Editing a minibinder against SdhE

This site on SdhE, an FAD assembly factor from Gammaproteobacteria, posed a problem of mixed chemistry. Its helices presented leucine, valine, phenylalanine and methionine side chains beside a glutamate, while nearby loops carried arginines, a glutamine and a proline. A binder had to cover greasy surface while accommodating charged and polar neighbours.

Target sequence: MVDDIELNRLSWHSRRGMLELDVLLVPFVKEAYPNLDAEDQARFRKLLACEDQDMFGWFMRREEPADPDLRRMVTIILDRVQPK

Starting binder, 93 residues: SVFRAILEEFKHENQYLAILILNALSAPDDPRKRERWIRDIARLMMRWPPRTILSMIDRIERIIRRQDVDERERRRMLRHLEHLRRIVIELAQ

Predicted structure:
């Protein structure tokens, strides 16, 4: 169970000030993160520690993260916003 | 900003497709790099139906035309948007 304090901190951290990231990350924290298992929640926190330029390149599929945890989390985030 | 106005227009929709189009507008000035940049984005967009893509391009064009922005920047954005439209039509065939 994700407590409200952690969720609030994640929501604040997910607001990067870069619109292209905010529109992906902020709704993910509110709508998907609570339903992830513990390992994927840790992967998301690891993703939030990355720099904005790196994340943007990954979300635009211009680059792929070397880290398998980050690759998995980018895939989970993008699968929510792409057609099936 | 223009980008903010565009994302606000789509706030109740899935905004990722809009972000992909905005990224195409930011293509490099070099013609060969621009072609590759926009084509790579268009290929990602083909996961959506072409009508959805073209409809969103049309809506974004209207926003760009009415924003209070530098005319040189407006012409650059519209040029890149038209480039994207042509490639989407090509890939949809």
């Amino acid at each position: 169970m994700v407590d409200d304090i952690e969720l609030n901190r994640l929501s604040w951290h997910s607001r990067r000030g870069m619109l292209e990231l905010d529109v992906l990350l902020v709704p993910f924290v509110k709508e998907a993160y609570p339903n992830l298992d513990a390992e994927d929640q840790a992967r998301f926190r690891k993703l939030l520690a990355c720099e904005d330029q790196d994340m943007f390149g990954w979300f635009m599929r211009r680059e792929e993260p070397a880290d398998p945890d980050l690759r998995r989390m980018v895939t989970i985030i993008l699968d929510r916003v792409q057609p099936k | 900003s223009v980008f903010r106005a565009i994302l606000e227009e789509f706030k109740h929709e899935n905004q990722y497709l809009a972000i992909l189009i905005l990224n195409a507008l930011s293509a490099p000035d070099d013609p060969r790099k621009r072609e590759r940049w926009i084509r790579d984005i268009a290929r990602l967009m083909m996961r959506w139906p072409p009508r959805t893509i073209l409809s969103m391009i049309d809506r974004i064009e209207r926003i760009i035309r009415r924003q209070d922005v530098d005319e040189r920047e407006r012409r650059r954005m519209l040029r890149h948007l038209e480039h994207l439209r042509r490639i989407v039509i090509e890939l949809a065939q």

All structures and binding effects here were computed, not measured, and may be mistaken.

In the starting model, the binder's first helix lay against target Leu19, its second crossed the hydrophobic surface around target Met60, and its third, with the following loop, met the target's loops. Each round edited the parent, meaning the best binder up to that point.

Round 1. Arg4 to Phe, in the first helix, came out far behind in the prediction. The arginine had rested against target Leu19, and the variant could not be placed reliably on the target. A phenyl ring would ordinarily suit a leucine neighbour, so that contact alone did not explain the loss. The parent stayed.

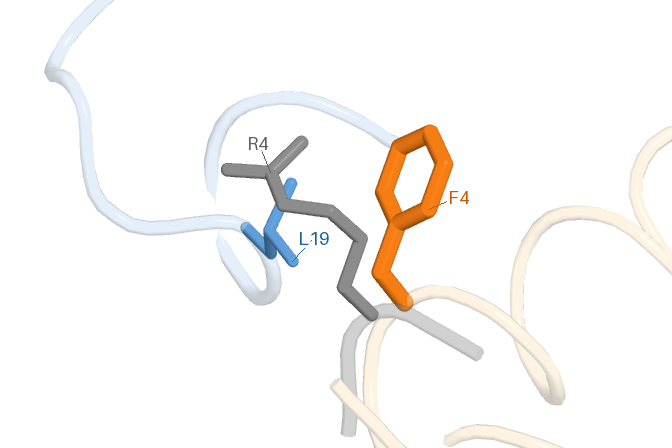
Arg4 to Phe beside target Leu19, with the old side chain gray, the new one orange and target residues blue. The close-ups each come from a single predicted structure, whose polar contacts are dashed; a bond that most other predictions lack is treated as absent in the text.

Round 2. Asn23 to Leu, in the second helix, was a large predicted loss and was dropped. The asparagine had touched target Phe56 and Met60 while hydrogen bonding to target Arg62. With leucine, no dependable bound arrangement emerged. The two side chains are similar in size, which suggested that the polar amide mattered at this edge of the hydrophobic patch.

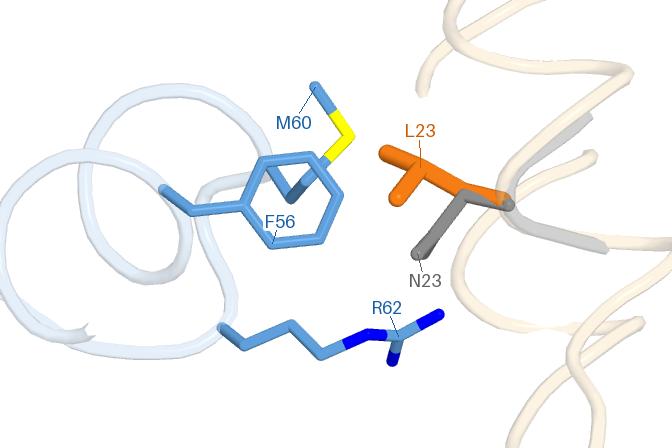
Asn23 to Leu, overlaid on the parent's pose, with target Phe56, Met60 and Arg62.

Round 3. Tyr16 to Asn and Ile19 to Asn, both in the second helix, were together far inferior by the score. The tyrosine had nestled among target Leu24, Met60, Leu78, Val81 and Gln82 and hydrogen bonded to the target's Phe59 backbone. The isoleucine had covered target Glu20, Val23 and Met60. The discarded variant had no convincing placement, probably because small amides could not replace so much nonpolar surface.

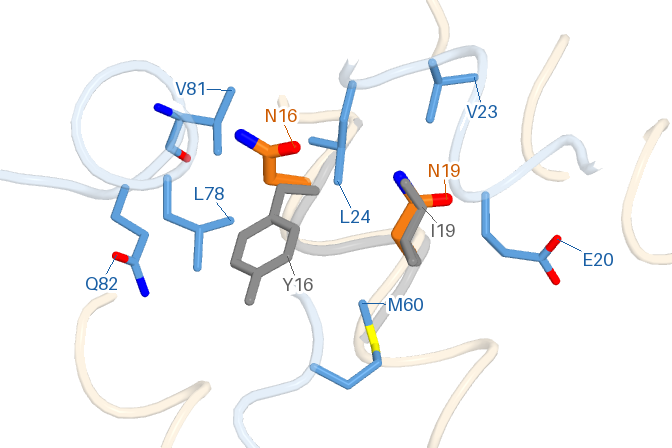
Tyr16 to Asn and Ile19 to Asn on the parent's pose, with target residues including Val23, Leu24 and Met60.

Round 4. Asn23 to Ala with Trp37 to Tyr was expected to hurt greatly, and neither edit was kept. Alanine removed the amide that had bonded to target Arg62, while tyrosine shrank the third-helix ring lying against that same arginine. The complex became uncertain, and the blame could not be divided between the edits.

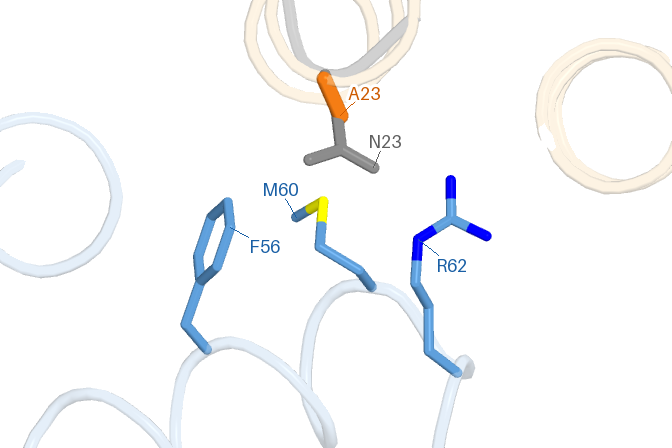
Asn23 to Ala, superimposed on the parent's pose, near target Phe56, Met60 and Arg62.

Round 5. Arg47 to Pro, at the end of the third helix, left the prediction about level, so the parent remained. Arginine had touched target Gln82 and Pro83. Proline reached only the latter, and binder Tyr16 also lost touch with target Gln82. The long, charged side chain therefore appeared dispensable.

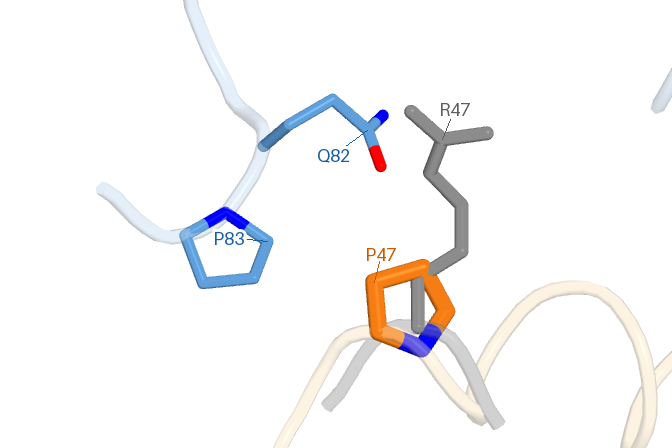
Arg47 to Pro beside target Gln82 and Pro83.

Round 6. With Lys11 to Ala, in the loop after the first helix, the binder was predicted to bind much more weakly, and the edit was set aside. The lysine had made no consistent contact with the target, yet the variant lacked a trustworthy docked position. The contacts offered no explanation.

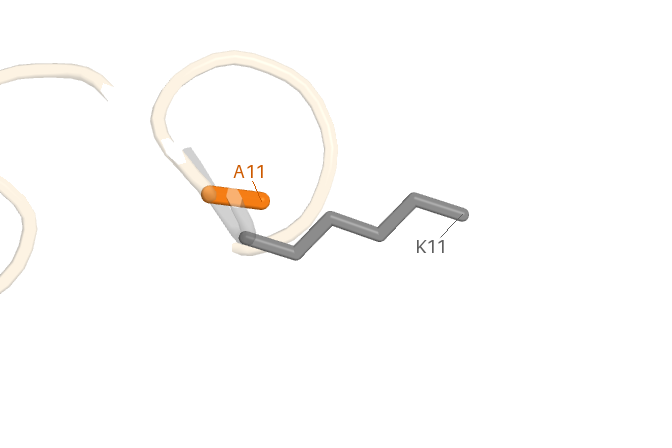
Lys11 to Ala, with no target residue near enough to draw.

Round 7. Tyr16 to Phe was far inferior by the score and was rejected. The ring still met target Leu24, Met60, Leu78, Val81 and Gln82, but the hydrogen bond to the target's Phe59 backbone vanished, and binder Ile19 came away from target Met60. Since only a hydroxyl had been removed, that group probably helped hold the ring and its helix in register.

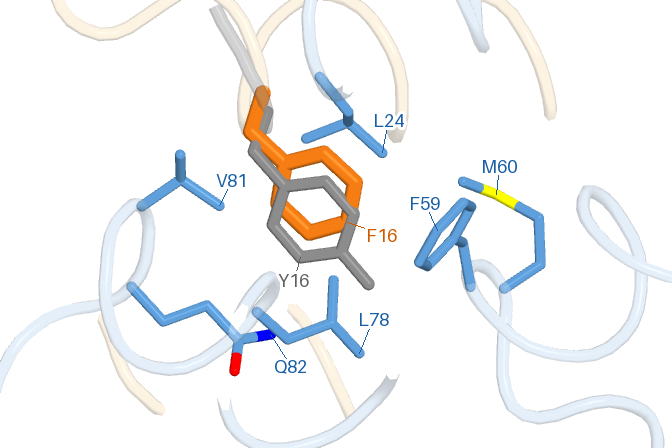
Tyr16 to Phe among target Leu24, Phe59, Met60, Leu78, Val81 and Gln82.

Round 8. Leu7 to Phe, in the first helix, came out behind in the prediction and was not adopted. The larger side chain extended its reach from target Leu19 to Glu20 and Val23 as well. Elsewhere, however, binder Tyr16 lost target Met60, and binder Asn23 lost its bond to target Arg62. Extra local bulk may have disturbed the wider fit.

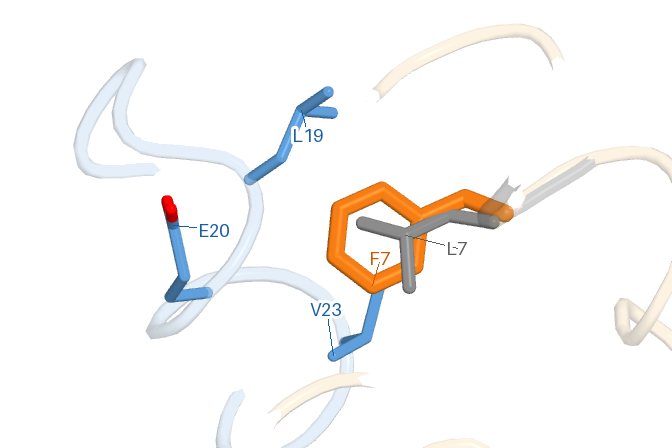
Leu7 to Phe beside target Leu19, Glu20 and Val23.

Round 9. Pairing Gln15 to Trp with Asn23 to Leu produced a large predicted loss, leaving the parent in place. The second-helix glutamine had leaned on target Val23, but the variant's placement was too uncertain to assign new contacts. Leucine at binder position 23 had already done similar damage alone, so this showed only that tryptophan did not rescue it.

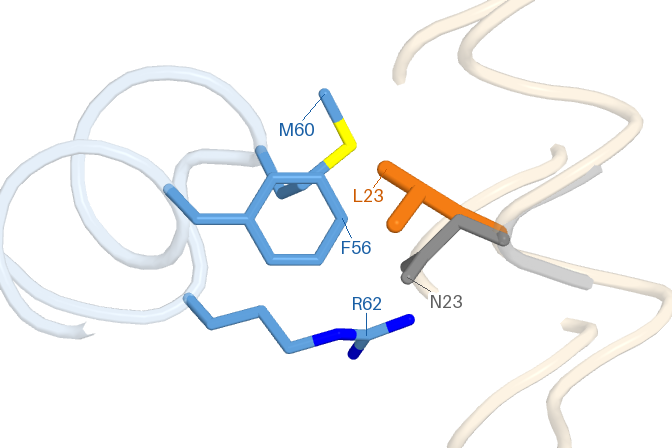
Asn23 to Leu, laid onto the parent's pose, with target Phe56, Met60 and Arg62.

Round 10. Ile41 to Gln, in the third helix, came out ahead in the prediction and entered the parent. Isoleucine had simply lain against target Arg62, whereas glutamine also hydrogen bonded to it, plausibly a better match for a polar loop. The backbone of binder Trp37 gained a bond to that arginine too, and binder Ile19 reached target Leu24. In exchange, binder Tyr16 left target Met60, and hydrogen bonds disappeared from binder Asn14 to the target's Val81 backbone and from binder Asn23 to target Arg62.

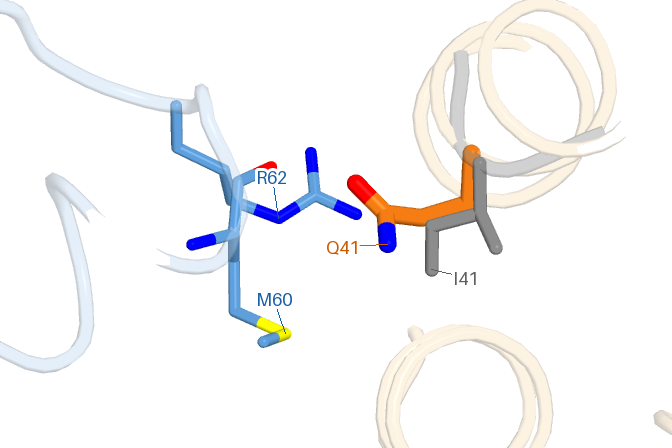
Ile41 to Gln near target Met60 and Arg62.

Round 11. Leu44 to Val, a turn further along, was expected to help and was carried forward. Both side chains touched target Arg61. With valine, binder Tyr16 gained packing against target Phe59, and binder Arg47 traded target Gln82 for Arg61. The shorter side chain may have let its neighbours settle differently.

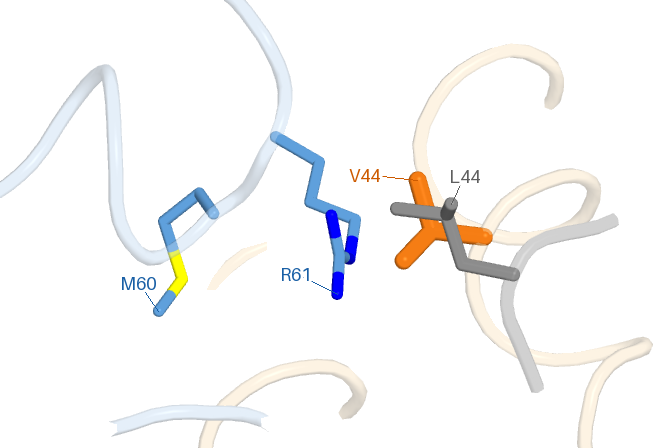
Leu44 to Val beside target Met60 and Arg61.

Round 12. Asn23 to Met was predicted to weaken binding greatly and was discarded. Methionine kept the contacts with target Phe56 and Met60, but binder Ile19 lost target Leu24. Binder Gln41 lost both its packing against target Arg62 and the bond it made in this parent to the target's Met60 backbone. The longer side chain perhaps displaced its neighbours.

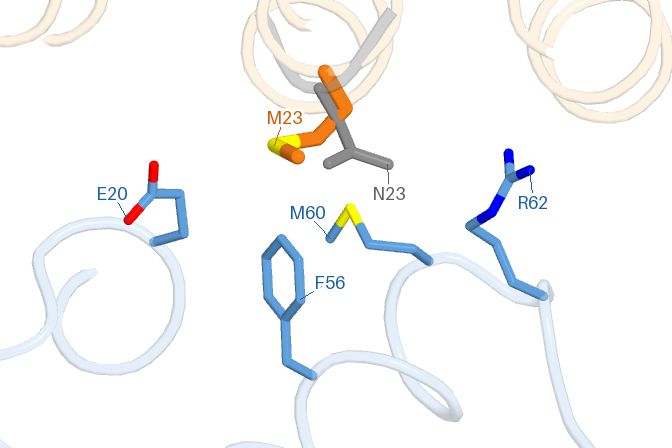
Asn23 to Met among target Glu20, Phe56, Met60 and Arg62.

Round 13. The variant combining Phe3 to Lys and Gln15 to Ala was predicted to bind more tightly and became the parent. In the first helix, phenylalanine had only grazed target Leu19 and Glu20, whereas lysine lay against both and formed a salt bridge with the glutamate. Alanine retained little contact with target Val23. Binder Tyr16 regained target Met60, and binder Arg47 moved away from the like-charged target Arg61. Better charge pairing was a plausible cause, although neither edit was tested alone.

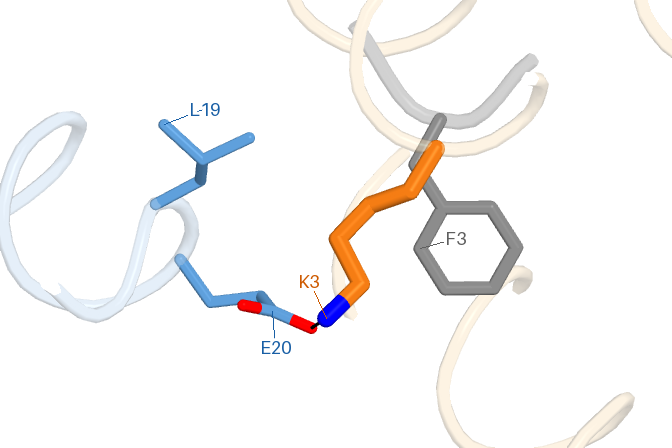
Phe3 to Lys beside target Leu19 and Glu20.

Round 14. Ile19 to Val with Asp58 to Glu made no appreciable difference by the score, and the parent stood. Valine held on to target Glu20 and Met60 but gave up target Val23 and Leu24. Binder position 58, in the fourth helix, had no lasting target contact in either form. A smaller hydrophobic residue at 19 seemed tolerable, at least in this pairing.

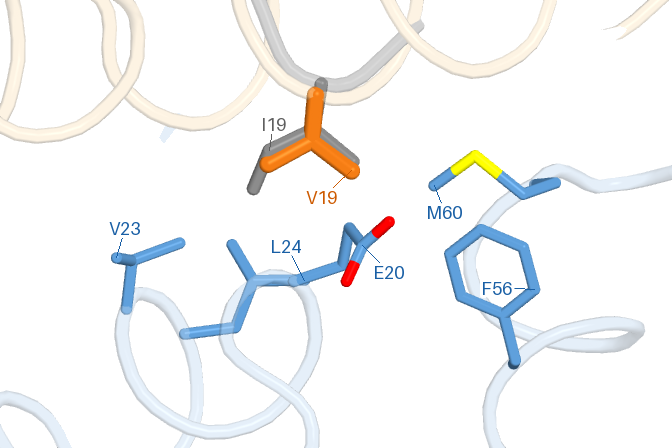
Ile19 to Val with target Glu20, Val23, Leu24, Phe56 and Met60.

Round 15. Asn23 to Met, repeated on the newer parent, was inferior by the score and was left out. Methionine again touched target Phe56 and Met60, and binder Gln41 even gained a hydrogen bond to target Arg62. These contacts did not account for the loss, which was milder than in round 12.

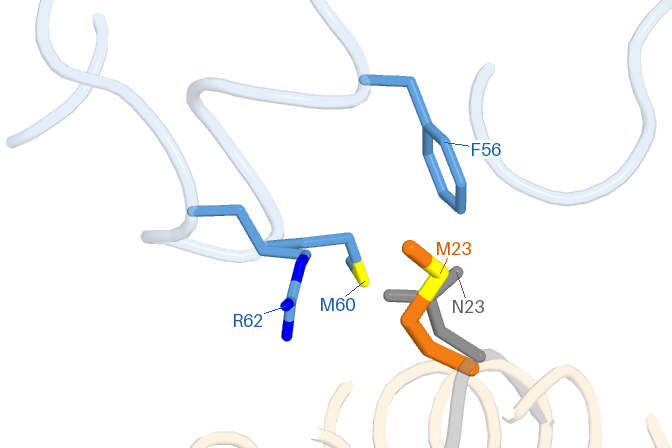
Asn23 to Met near target Phe56, Met60 and Arg62.

Round 16. Leu7 to Arg together with Tyr16 to Pro fell far behind in the prediction and went no further. The leucine had lain against target Leu19 and Glu20, and the tyrosine had filled the hollow by target Phe59. No credible complex remained. Proline removed both ring and hydroxyl and may have distorted the helix, but the arginine's share was unknown.

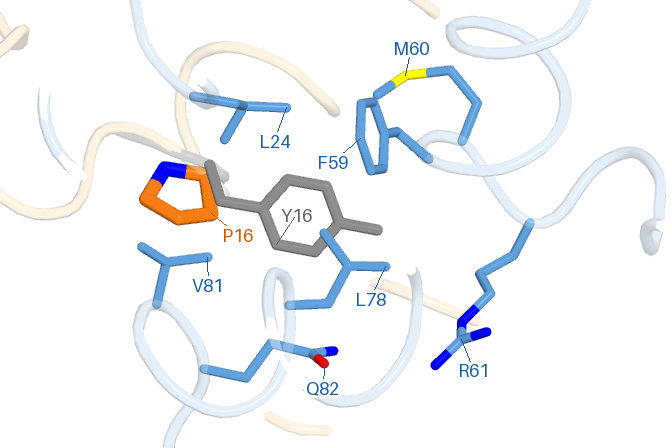
Tyr16 to Pro on the parent's pose, with target residues including Leu24, Phe59 and Leu78.

Round 17. Tyr16 to Val, alone, brought a large predicted loss and was not retained. The model no longer settled on a clear binding position. Although hydrophobic, valine was presumably too short to span the space between target Leu24, Leu78 and Val81, and its side chain could not bond to the target's Phe59 backbone.

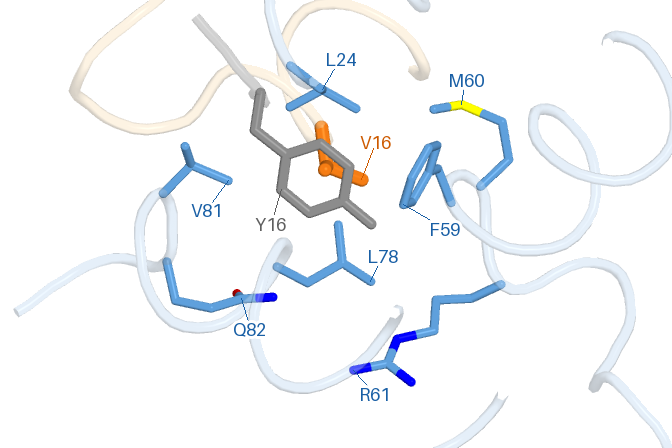
Tyr16 to Val with target residues including Leu24, Phe59, Leu78 and Val81.

Round 18. Tyr16 to His plus Trp48 to Val was expected to hurt badly, so the parent was unchanged. Histidine kept the bond to the target's Phe59 backbone and added one to target Gln82, but packed only against target Leu78 and Val81. In the loop after the third helix, tryptophan had covered target Gln82 and Pro83, while valine reached only the proline. Binder Asn23 also lost target Phe56. New contacts from binder Asn14 and Thr52 to target Pro83, and from binder Gln41 to target Arg62, apparently could not offset the reduced packing.

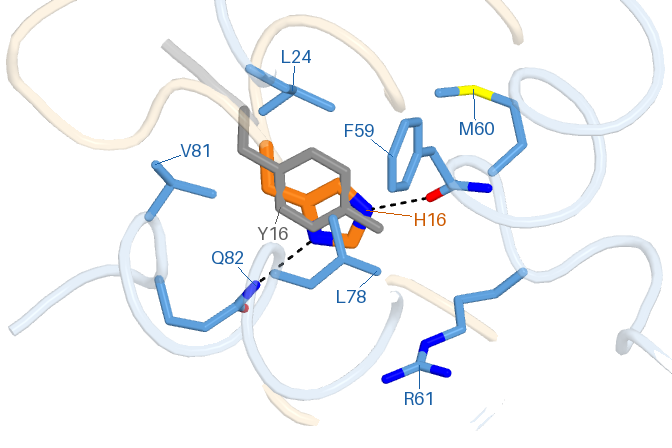
Tyr16 to His with target residues including Phe59, Leu78, Val81 and Gln82.

Round 19. Ala15 to Pro with Trp37 to Tyr roughly tied with the parent in the prediction and was not taken up. Proline, like alanine, only brushed target Val23, and tyrosine took over the contact with target Arg62. This tolerance hinted that Asn23 to Ala had been the costlier edit in round 4, although the parents differed.

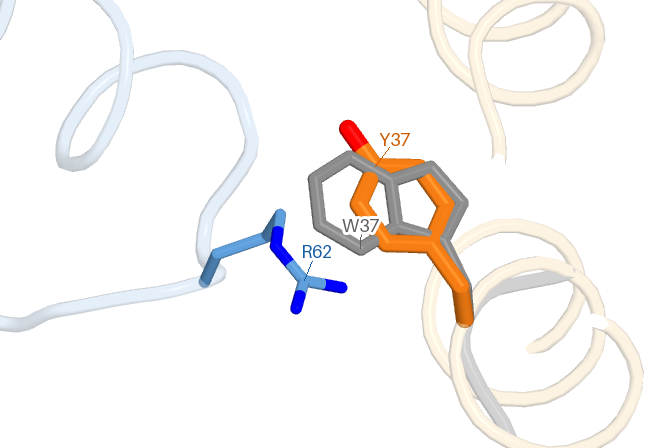
Trp37 to Tyr beside target Arg62.

The best design overall was the one from round 13, carrying Phe3 to Lys, Gln15 to Ala, Ile41 to Gln and Leu44 to Val. It was far superior to the start by the score, and its interface was modelled with confidence.

Final sequence: SVKRAILEEFKHENAYLAILILNALSAPDDPRKRERWIRDQARVMMRWPPRTILSMIDRIERIIRRQDVDERERRRMLRHLEHLRRIVIELAQ

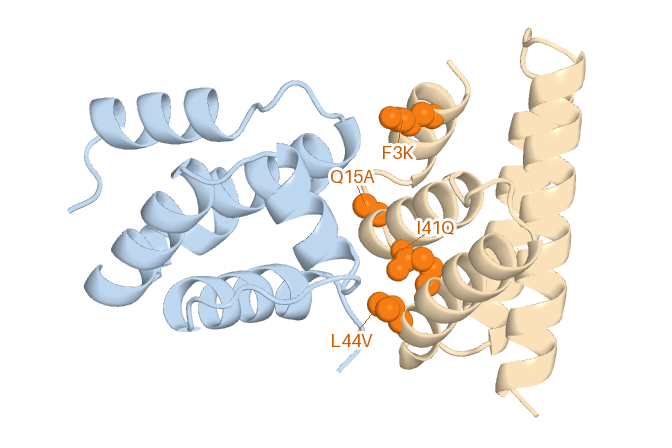
The whole final complex, with the target pale blue, the binder pale orange and side chains that differ from the start as orange spheres.

The predictions favoured, above all, tyrosine at binder position 16, with its ring among target Leu24, Met60, Leu78 and Val81 and a hydrogen bond to the target's Phe59 backbone. Around it, the preferred binder had aliphatic side chains at 19 and 20 against target Met60, and a compact, polar asparagine at 23.

On one flank, the predictions favoured binder Arg4 and Leu7 against target Leu19, and Lys3, introduced alongside Ala15, opposite target Glu20. On the other, they favoured a hydrogen-bonding glutamine at binder position 41 and a small valine at 44, with an aromatic ring at 37 against target Arg62 and binder Trp48 over target Gln82 and Pro83.

The edits to avoid, by these predictions, were replacements of binder Tyr16 that kept only its ring or only its hydrogen bond, or neither, along with nonpolar residues at 23, phenylalanine at 4 or 7, and alanine at 11, even though the lysine there made no regular contact with the target.